User: The target is a bacterial protein of the DUF2203 family, possibly just one domain of it, and the binder is a nanobody.

Target: MPRRHFTPKQANRTLPLVRRIAADILAAGDELRSLGETPPAESVQALRQRIRDLMDELESIGCSWRDWDFETGLVDFPARIDGRPVLLCWRSDEETITWYHTPEGGYAARRPIPADLL

Starting nanobody: QVQLVESGGGLVQAGGSLRLSCAASGRTHLINSVGWFRQAQGKEREFVATIIFLVNNTYYTNSVKGRFTISRDDATNTVYLQMNSLKPEDTAIYYCAADTRLSLRPSTNPEEYDYWGQGTQVTVSS

Predicted starting complex, target first:
């Protein structure tokens, strides 16, 4: 598969679609956590498959789900800033994509995207 | 509410293979991942491998990568650990454990697992 890189503007133009997918992932996760004592096995498998399909949809767009605990929703977009590979970083409670980090530094080391690139 | 039973342990020569099974019963829908741990005499219980049911992703401790394979059979609620190219240092009691938290994060910490099997002995002779 070709590797897609985003500019911050391109990532933000994609965000309405990504936001819907992230919301659907979180909703499916909440549904899994709320299952009763004896759910049908098919219901469990269908919810798992739905989450997998949604995560694959993010990959097909060129971005990746990074919220391993299915709490808030975290999505990374491959990008370049000053010729260096970075990840644009969006948490689903943020209005737009305004942060980035190096692949090595991760979410904890995220920095603001320069305003002239937004 | 979840019971786990290991089987498949035994004595094997170095270089040999064994397949461990972890059969789950009870409220198995609560299980989001299964991990294998081992404890050699006089040592702490250590992480071996885990499989995350949601995505079928597998994770291994470095010393077993390329030799051990964890897999899952949804139809029988059984998780397997195929152990190839066994070495004397693999000798231990092997435990399976189930984590009920919804997460994609591989848990290597025994305290994060809610249910445990009773263990099966694996002995690898020179």

What is the site like?

Model: Target helices supply Arg48, Ile51, Arg52 and Met55. One loop includes Gly36 to Pro40, and another sets acidic Asp69 between aromatic Trp68 and Phe70. Numbering is sequential along each chain, not by an antibody scheme. All structures and outcomes here are computed by a prediction model, with nothing measured in a lab.

User: What does the first round, L54P, do to the nanobody?

Model: By the model, it becomes far less likely to bind. Leu54 in CDR2 rests against the target's Arg48, Ile51 and Phe70, and its backbone hydrogen-bonds to Arg52. With proline, no reliable pose emerges. Its short ring probably cannot replace leucine's reach, and it also constrains the backbone.

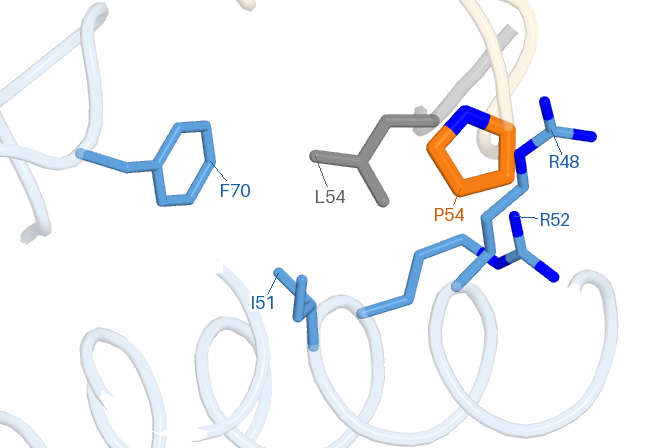
L54P is laid onto the earlier pose, old side chain gray, new one orange, and target Arg48, Ile51, Arg52 and Phe70 blue. Only one of the repeated predictions is pictured each time, with dashes for its possible hydrogen bonds; a bond that most other predictions lack is treated as absent in the text.

User: What about R27H+L104I?

Model: The pair is more likely to bind, the model says, and becomes the baseline. In CDR1, position 27 trades contact with the target's Glu37 for Thr38. In CDR3, Ile104 loses leucine's contact with target Met55, but keeps the packing on Trp68 and Phe70 and the backbone-to-backbone hydrogen bond with Trp68. Neither change can be credited alone.

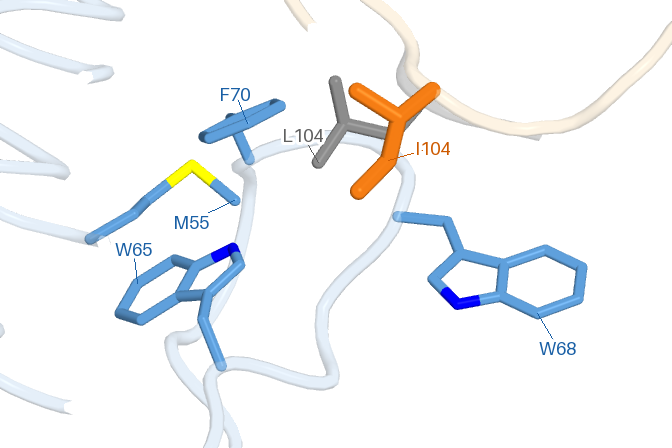
L104I is shown with target Met55, Trp65, Trp68 and Phe70.

User: And V55W on that baseline?

Model: Predicted binding becomes much less likely. The binder's Val55, in CDR2, only grazes the target's Met55, while tryptophan lies against both Met55 and Arg52. Added contact need not help, and the bulky ring may be awkward to accommodate beside this helix.

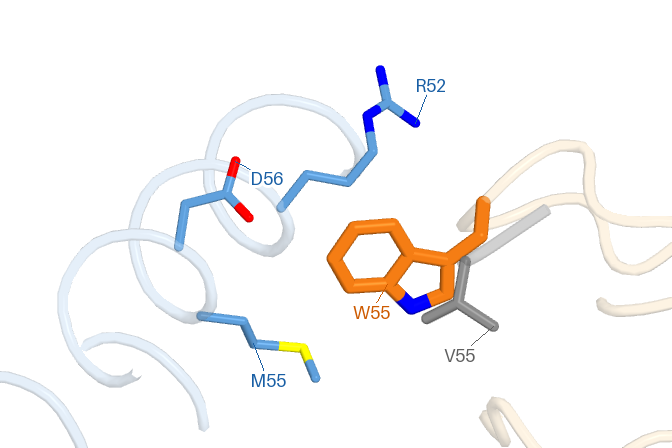
V55W appears beside target Arg52, Met55 and Asp56.

User: How does R105V fare?

Model: The model makes it far less likely to bind. Arg105 in CDR3 lies against the target's Trp68 and forms a salt bridge with Asp69. Valine, short and uncharged, holds no lasting contact, and the binder's Ser103 also loses its hydrogen bond to Asp69. Arginine's length and charge both seem to suit this loop.

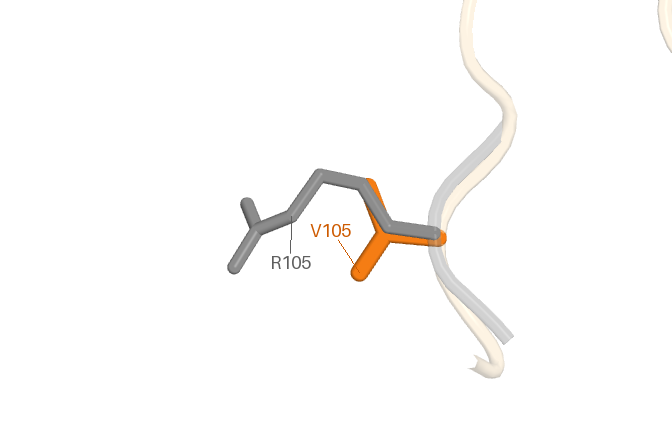
R105V is shown with the old binder laid onto the new pose and no target residue near enough to draw.

User: What happens with S33Q?

Model: This one is more likely to bind, by the model, and is carried into the baseline. Neither serine nor glutamine at this CDR1 position touches the target consistently, so the contacts do not explain the gain. An effect on the nanobody's own loop shape is possible.

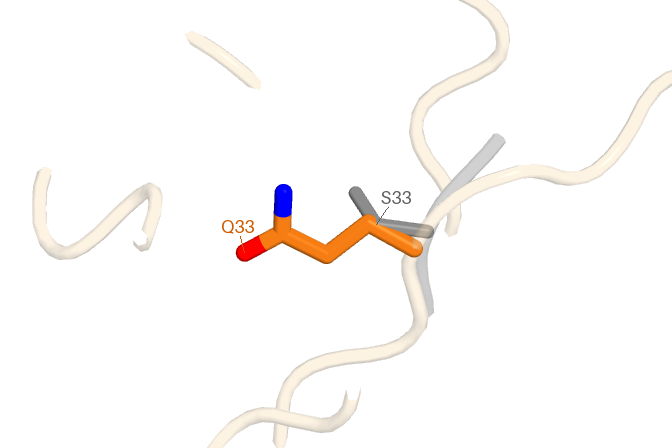
S33Q is shown with no target residue close enough to draw.

User: What does R105I do?

Model: It leaves the design much less likely to bind in the prediction. Like valine, isoleucine gives up the contacts with target Trp68 and Asp69. The pose also shifts, with the binder's His29 leaving target Ala41 and Arg48 and packing against Leu35 and Pro39. A larger hydrophobic group is apparently no substitute for arginine.

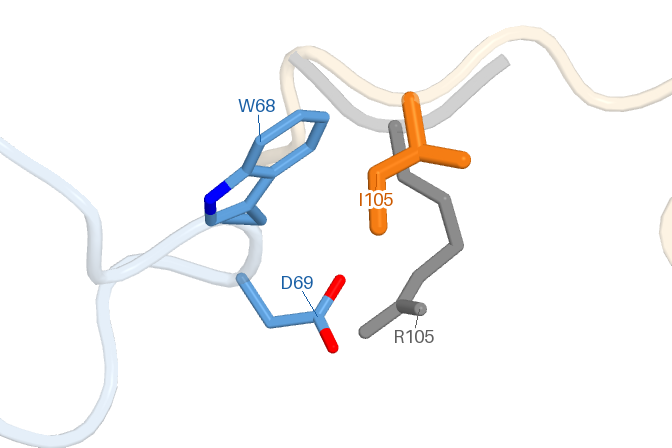
R105I is drawn with target Trp68 and Asp69.

User: How about L30F?

Model: The modelled chance of binding falls sharply. Leu30 in CDR1 sits against the target's Pro39 and hydrogen-bonds through its backbone to Arg48. Phenylalanine keeps both and reaches Gly36 and Glu37 too. No lost contact accounts for the fall, though a rigid ring may fit this loop less comfortably.

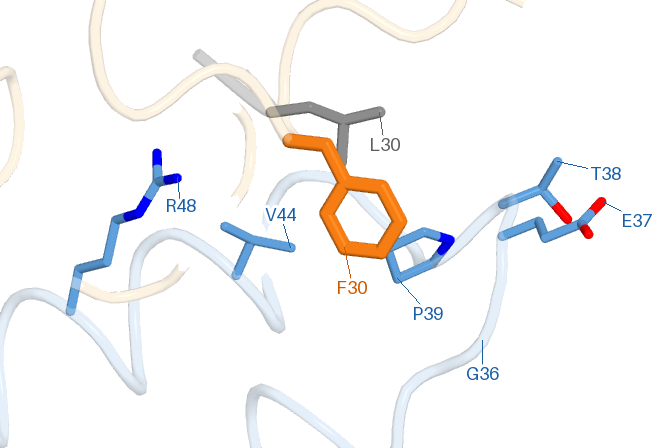
L30F is seen among target Gly36, Glu37, Thr38, Pro39, Val44 and Arg48.

User: And I104V?

Model: Binding is far less likely, according to the model. Valine retains isoleucine's backbone bond to target Trp68 and its packing on Trp68 and Phe70, while the binder's His27 picks up Thr38. These contacts leave the result unexplained. Being a carbon shorter, valine may fill the space by the aromatic rings less well.

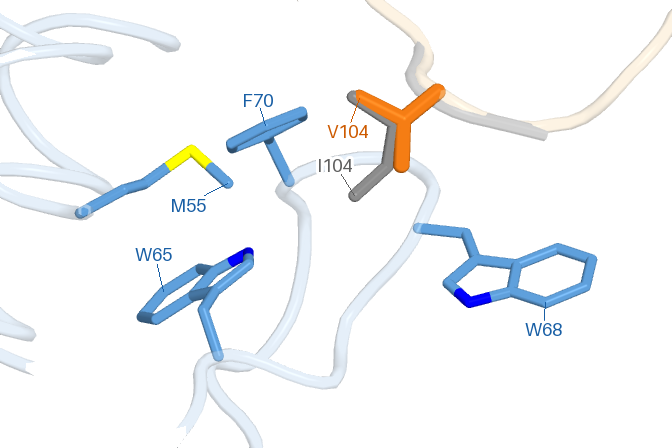
I104V is shown beside target Met55, Trp65, Trp68 and Phe70.

User: What comes of L30N+N32A?

Model: Together these CDR1 changes make predicted binding much less likely. Asn30 loses leucine's hold on target Pro39 and Arg48, and Ala32 loses asparagine's faint touch on Arg48. The binder's His29 also moves from target Pro39, Ala41 and Val44 toward Glu37. Losing a hydrophobic anchor at 30 is a plausible cause, but the changes are not separated.

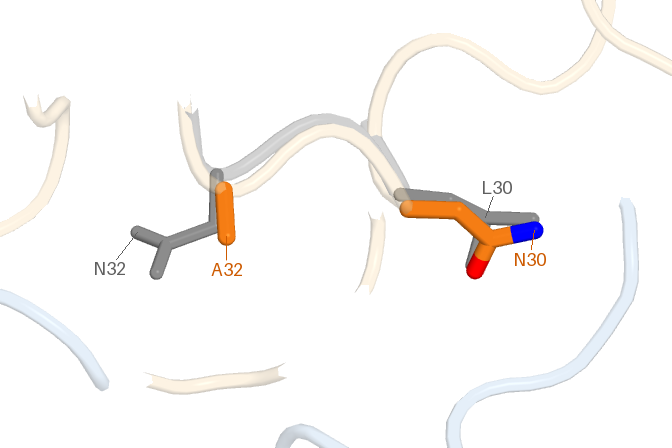
L30N+N32A is shown with the old binder laid onto the new pose and no target residue within drawing range.

User: What is the effect of L102W?

Model: The model rates it far less likely to bind. Leu102 in CDR3 nestles among the target's Gly29, Leu32, Ile51 and Phe70, and tryptophan keeps only Leu32. The binder's Leu30 loses its backbone bond to target Arg48, and framework Arg72 comes near that same positive residue. The ring is probably too large for this hollow.

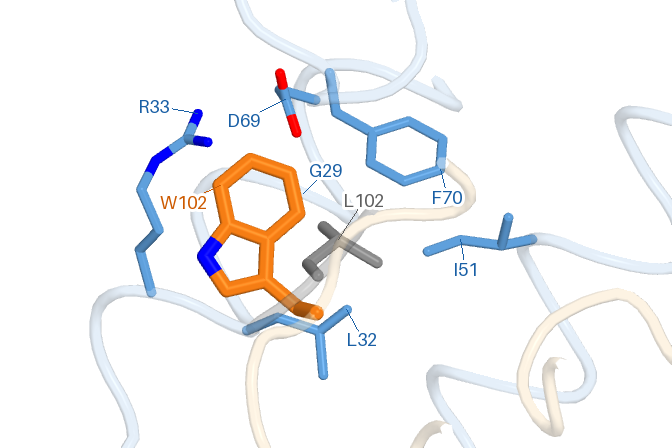
L102W is drawn with target Gly29, Leu32, Arg33, Ile51, Asp69 and Phe70.

User: How does R105H compare with the baseline?

Model: It is less likely to bind, by the model, though the drop is smaller than with valine or isoleucine. Histidine still lies against target Trp68, but the salt bridge to Asp69 is gone. Its flat, mostly neutral ring seems to do part of arginine's job.

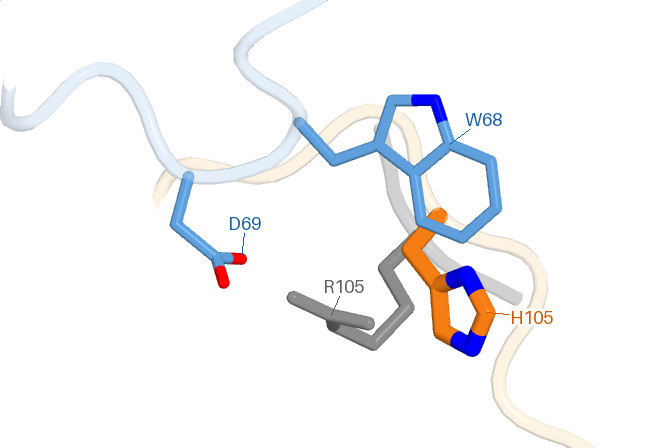
R105H appears next to target Trp68 and Asp69.

User: And H29I?

Model: The prediction finds it about as likely to bind, so the baseline stays. In that baseline, His29 of CDR1 contacts the target's Ala41 and Val44, hydrogen-bonds to the backbone of Pro39, and bonds through its own backbone to Arg48. Isoleucine drops those bonds and packs against Pro39, Ala41 and Val44. Nonpolar contact may make up for the loss.

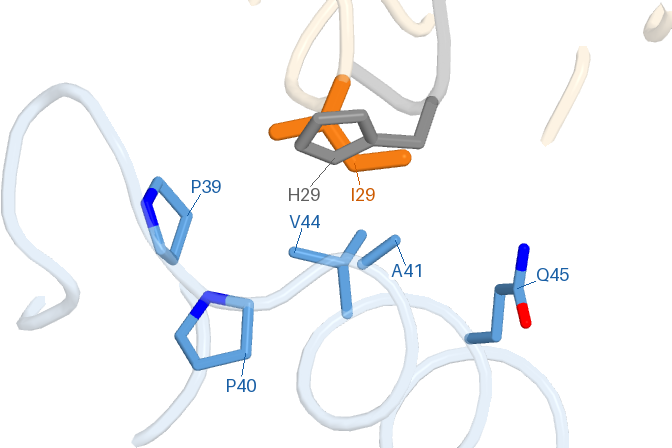
H29I is shown with target Pro39, Pro40, Ala41, Val44 and Gln45.

User: What does I31V give?

Model: It gives a design the model considers less likely to bind. Either residue at this CDR1 position hydrogen-bonds through its backbone to target Arg48, so the contacts offer no reason. Isoleucine's extra carbon might support the loop from within.

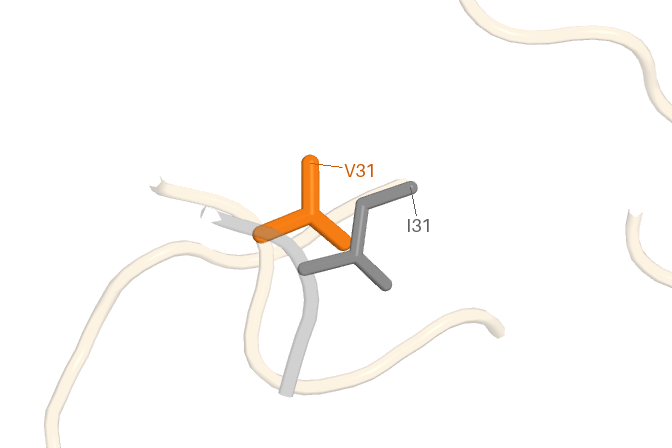
I31V is shown with no target residue near enough to include.

User: What about S103N+I104L?

Model: That pair is much less likely to bind, as modelled. The binder's Ser103 hydrogen-bonds to target Asp69 and the backbone of Trp68, whereas asparagine only brushes that loop. Leu104 keeps isoleucine's contacts, though neighbouring Leu102 loses target Ile51. The missing serine bonds are a reasonable suspect, but neither change is isolated.

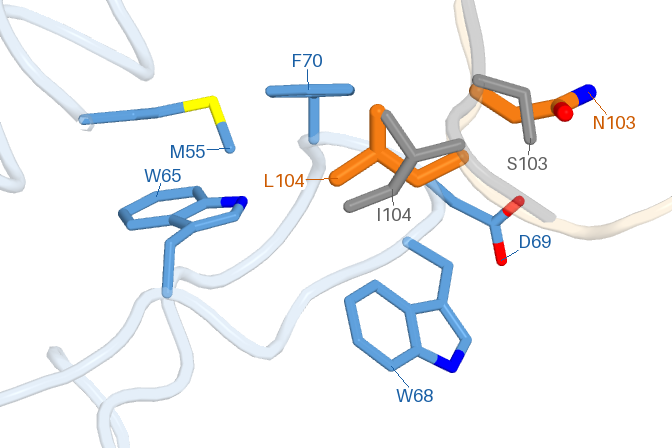
S103N+I104L is drawn with target Met55, Trp65, Trp68, Asp69 and Phe70.

User: And I31T+R105I?

Model: By the model, the likelihood of binding drops steeply. Thr31 preserves the backbone bond to target Arg48, and Ile105 touches Trp68 this time but cannot form the salt bridge with Asp69. The binder's His29 slides toward target Gly36 and Glu37. R105I alone already causes a large predicted drop, so threonine's share is unclear.

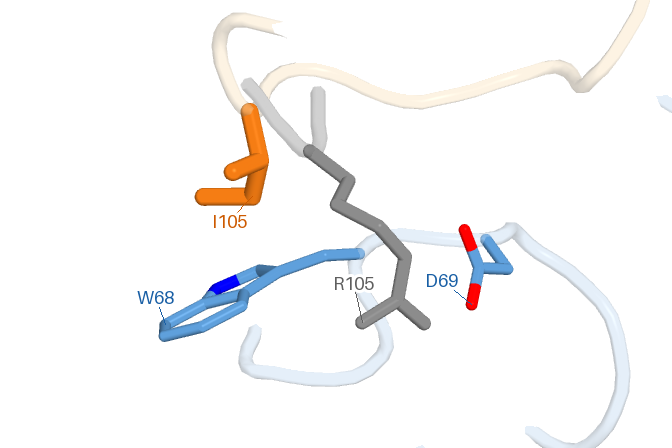
The R105I change of this pair is shown with target Trp68 and Asp69.

User: How does H29V turn out?

Model: The model judges it more likely to bind, and it joins the baseline. Valine gives up histidine's hydrogen bonds but stays against target Ala41 and Val44. The binder's Leu30 gains Val44 and His27 gains Thr38, while Leu102 exchanges Leu32 and Ile51 for Arg33. Since isoleucine only breaks even here, valine's smaller size may be what lets CDR1 settle closer.

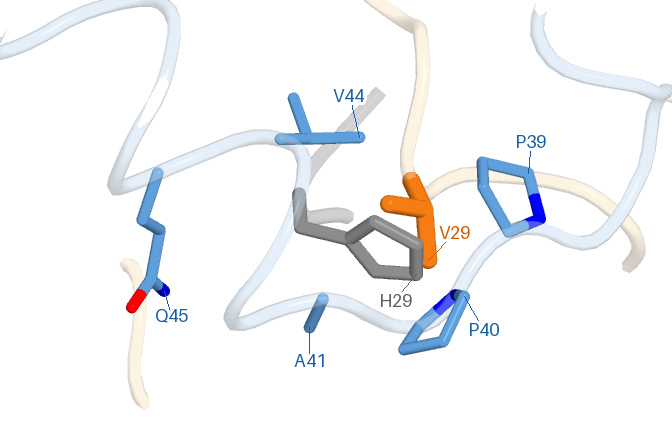
H29V is seen with target Pro39, Pro40, Ala41, Val44 and Gln45.

User: What about F53M?

Model: The predicted chance of binding is essentially unchanged, and Phe53 stays. Both side chains at this CDR2 position merely skim the target's Arg48 and Arg52, which may explain why the swap matters little.

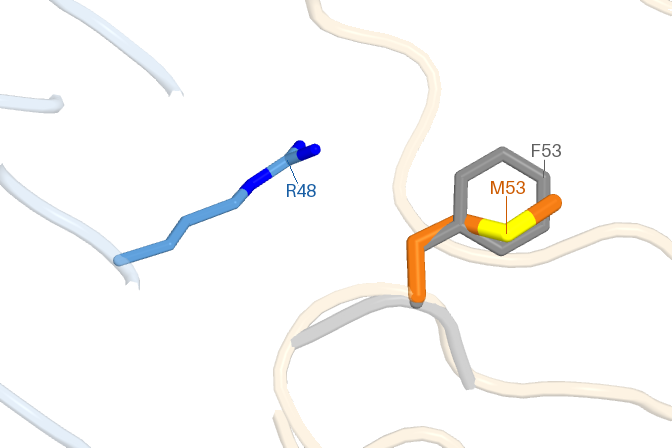
F53M is shown beside target Arg48.

User: Which design is best overall?

Model: The one carrying R27H+H29V+S33Q+L104I. By the model it is far more likely to bind than the starting nanobody, and its interface is predicted with confidence.

Final nanobody: QVQLVESGGGLVQAGGSLRLSCAASGHTVLINQVGWFRQAQGKEREFVATIIFLVNNTYYTNSVKGRFTISRDDATNTVYLQMNSLKPEDTAIYYCAADTRLSIRPSTNPEEYDYWGQGTQVTVSS

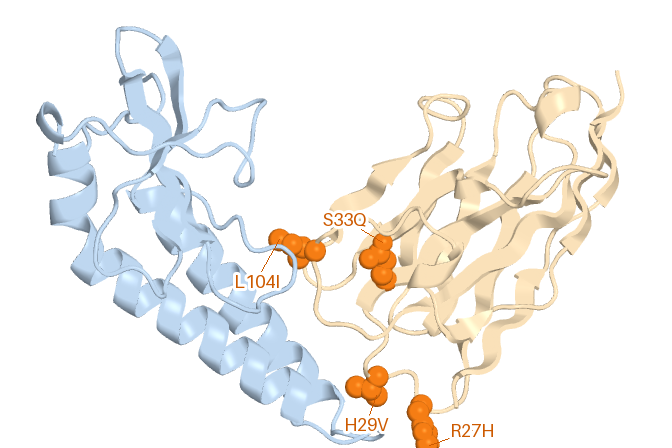
The whole final complex has the target pale blue, the binder pale orange, and side chains that differ from the start as orange spheres.

User: So what does this target want from a binder?

Model: The predictions favor a CDR3 fitted to the target's Trp68, Asp69 and Phe70 loop. That means a medium hydrophobic Leu102, a small hydrogen-bonding Ser103, Ile104 against the aromatic rings, and a long, positive Arg105 for the salt bridge. In CDR2, they favor Leu54 against target Arg48, Ile51 and Phe70. In CDR1, they favor compact Val29 on target Ala41 and Val44, Leu30 on Pro39 and Val44, and Ile31, with the backbones of both 30 and 31 bonding to Arg48. Gln33 helps without steady contact, while His27's own contribution is unresolved.

They disfavor large aromatics at binder positions 30, 55 and 102, proline at 54, shortening isoleucine to valine at 31 or 104, and giving up the arginine at 105.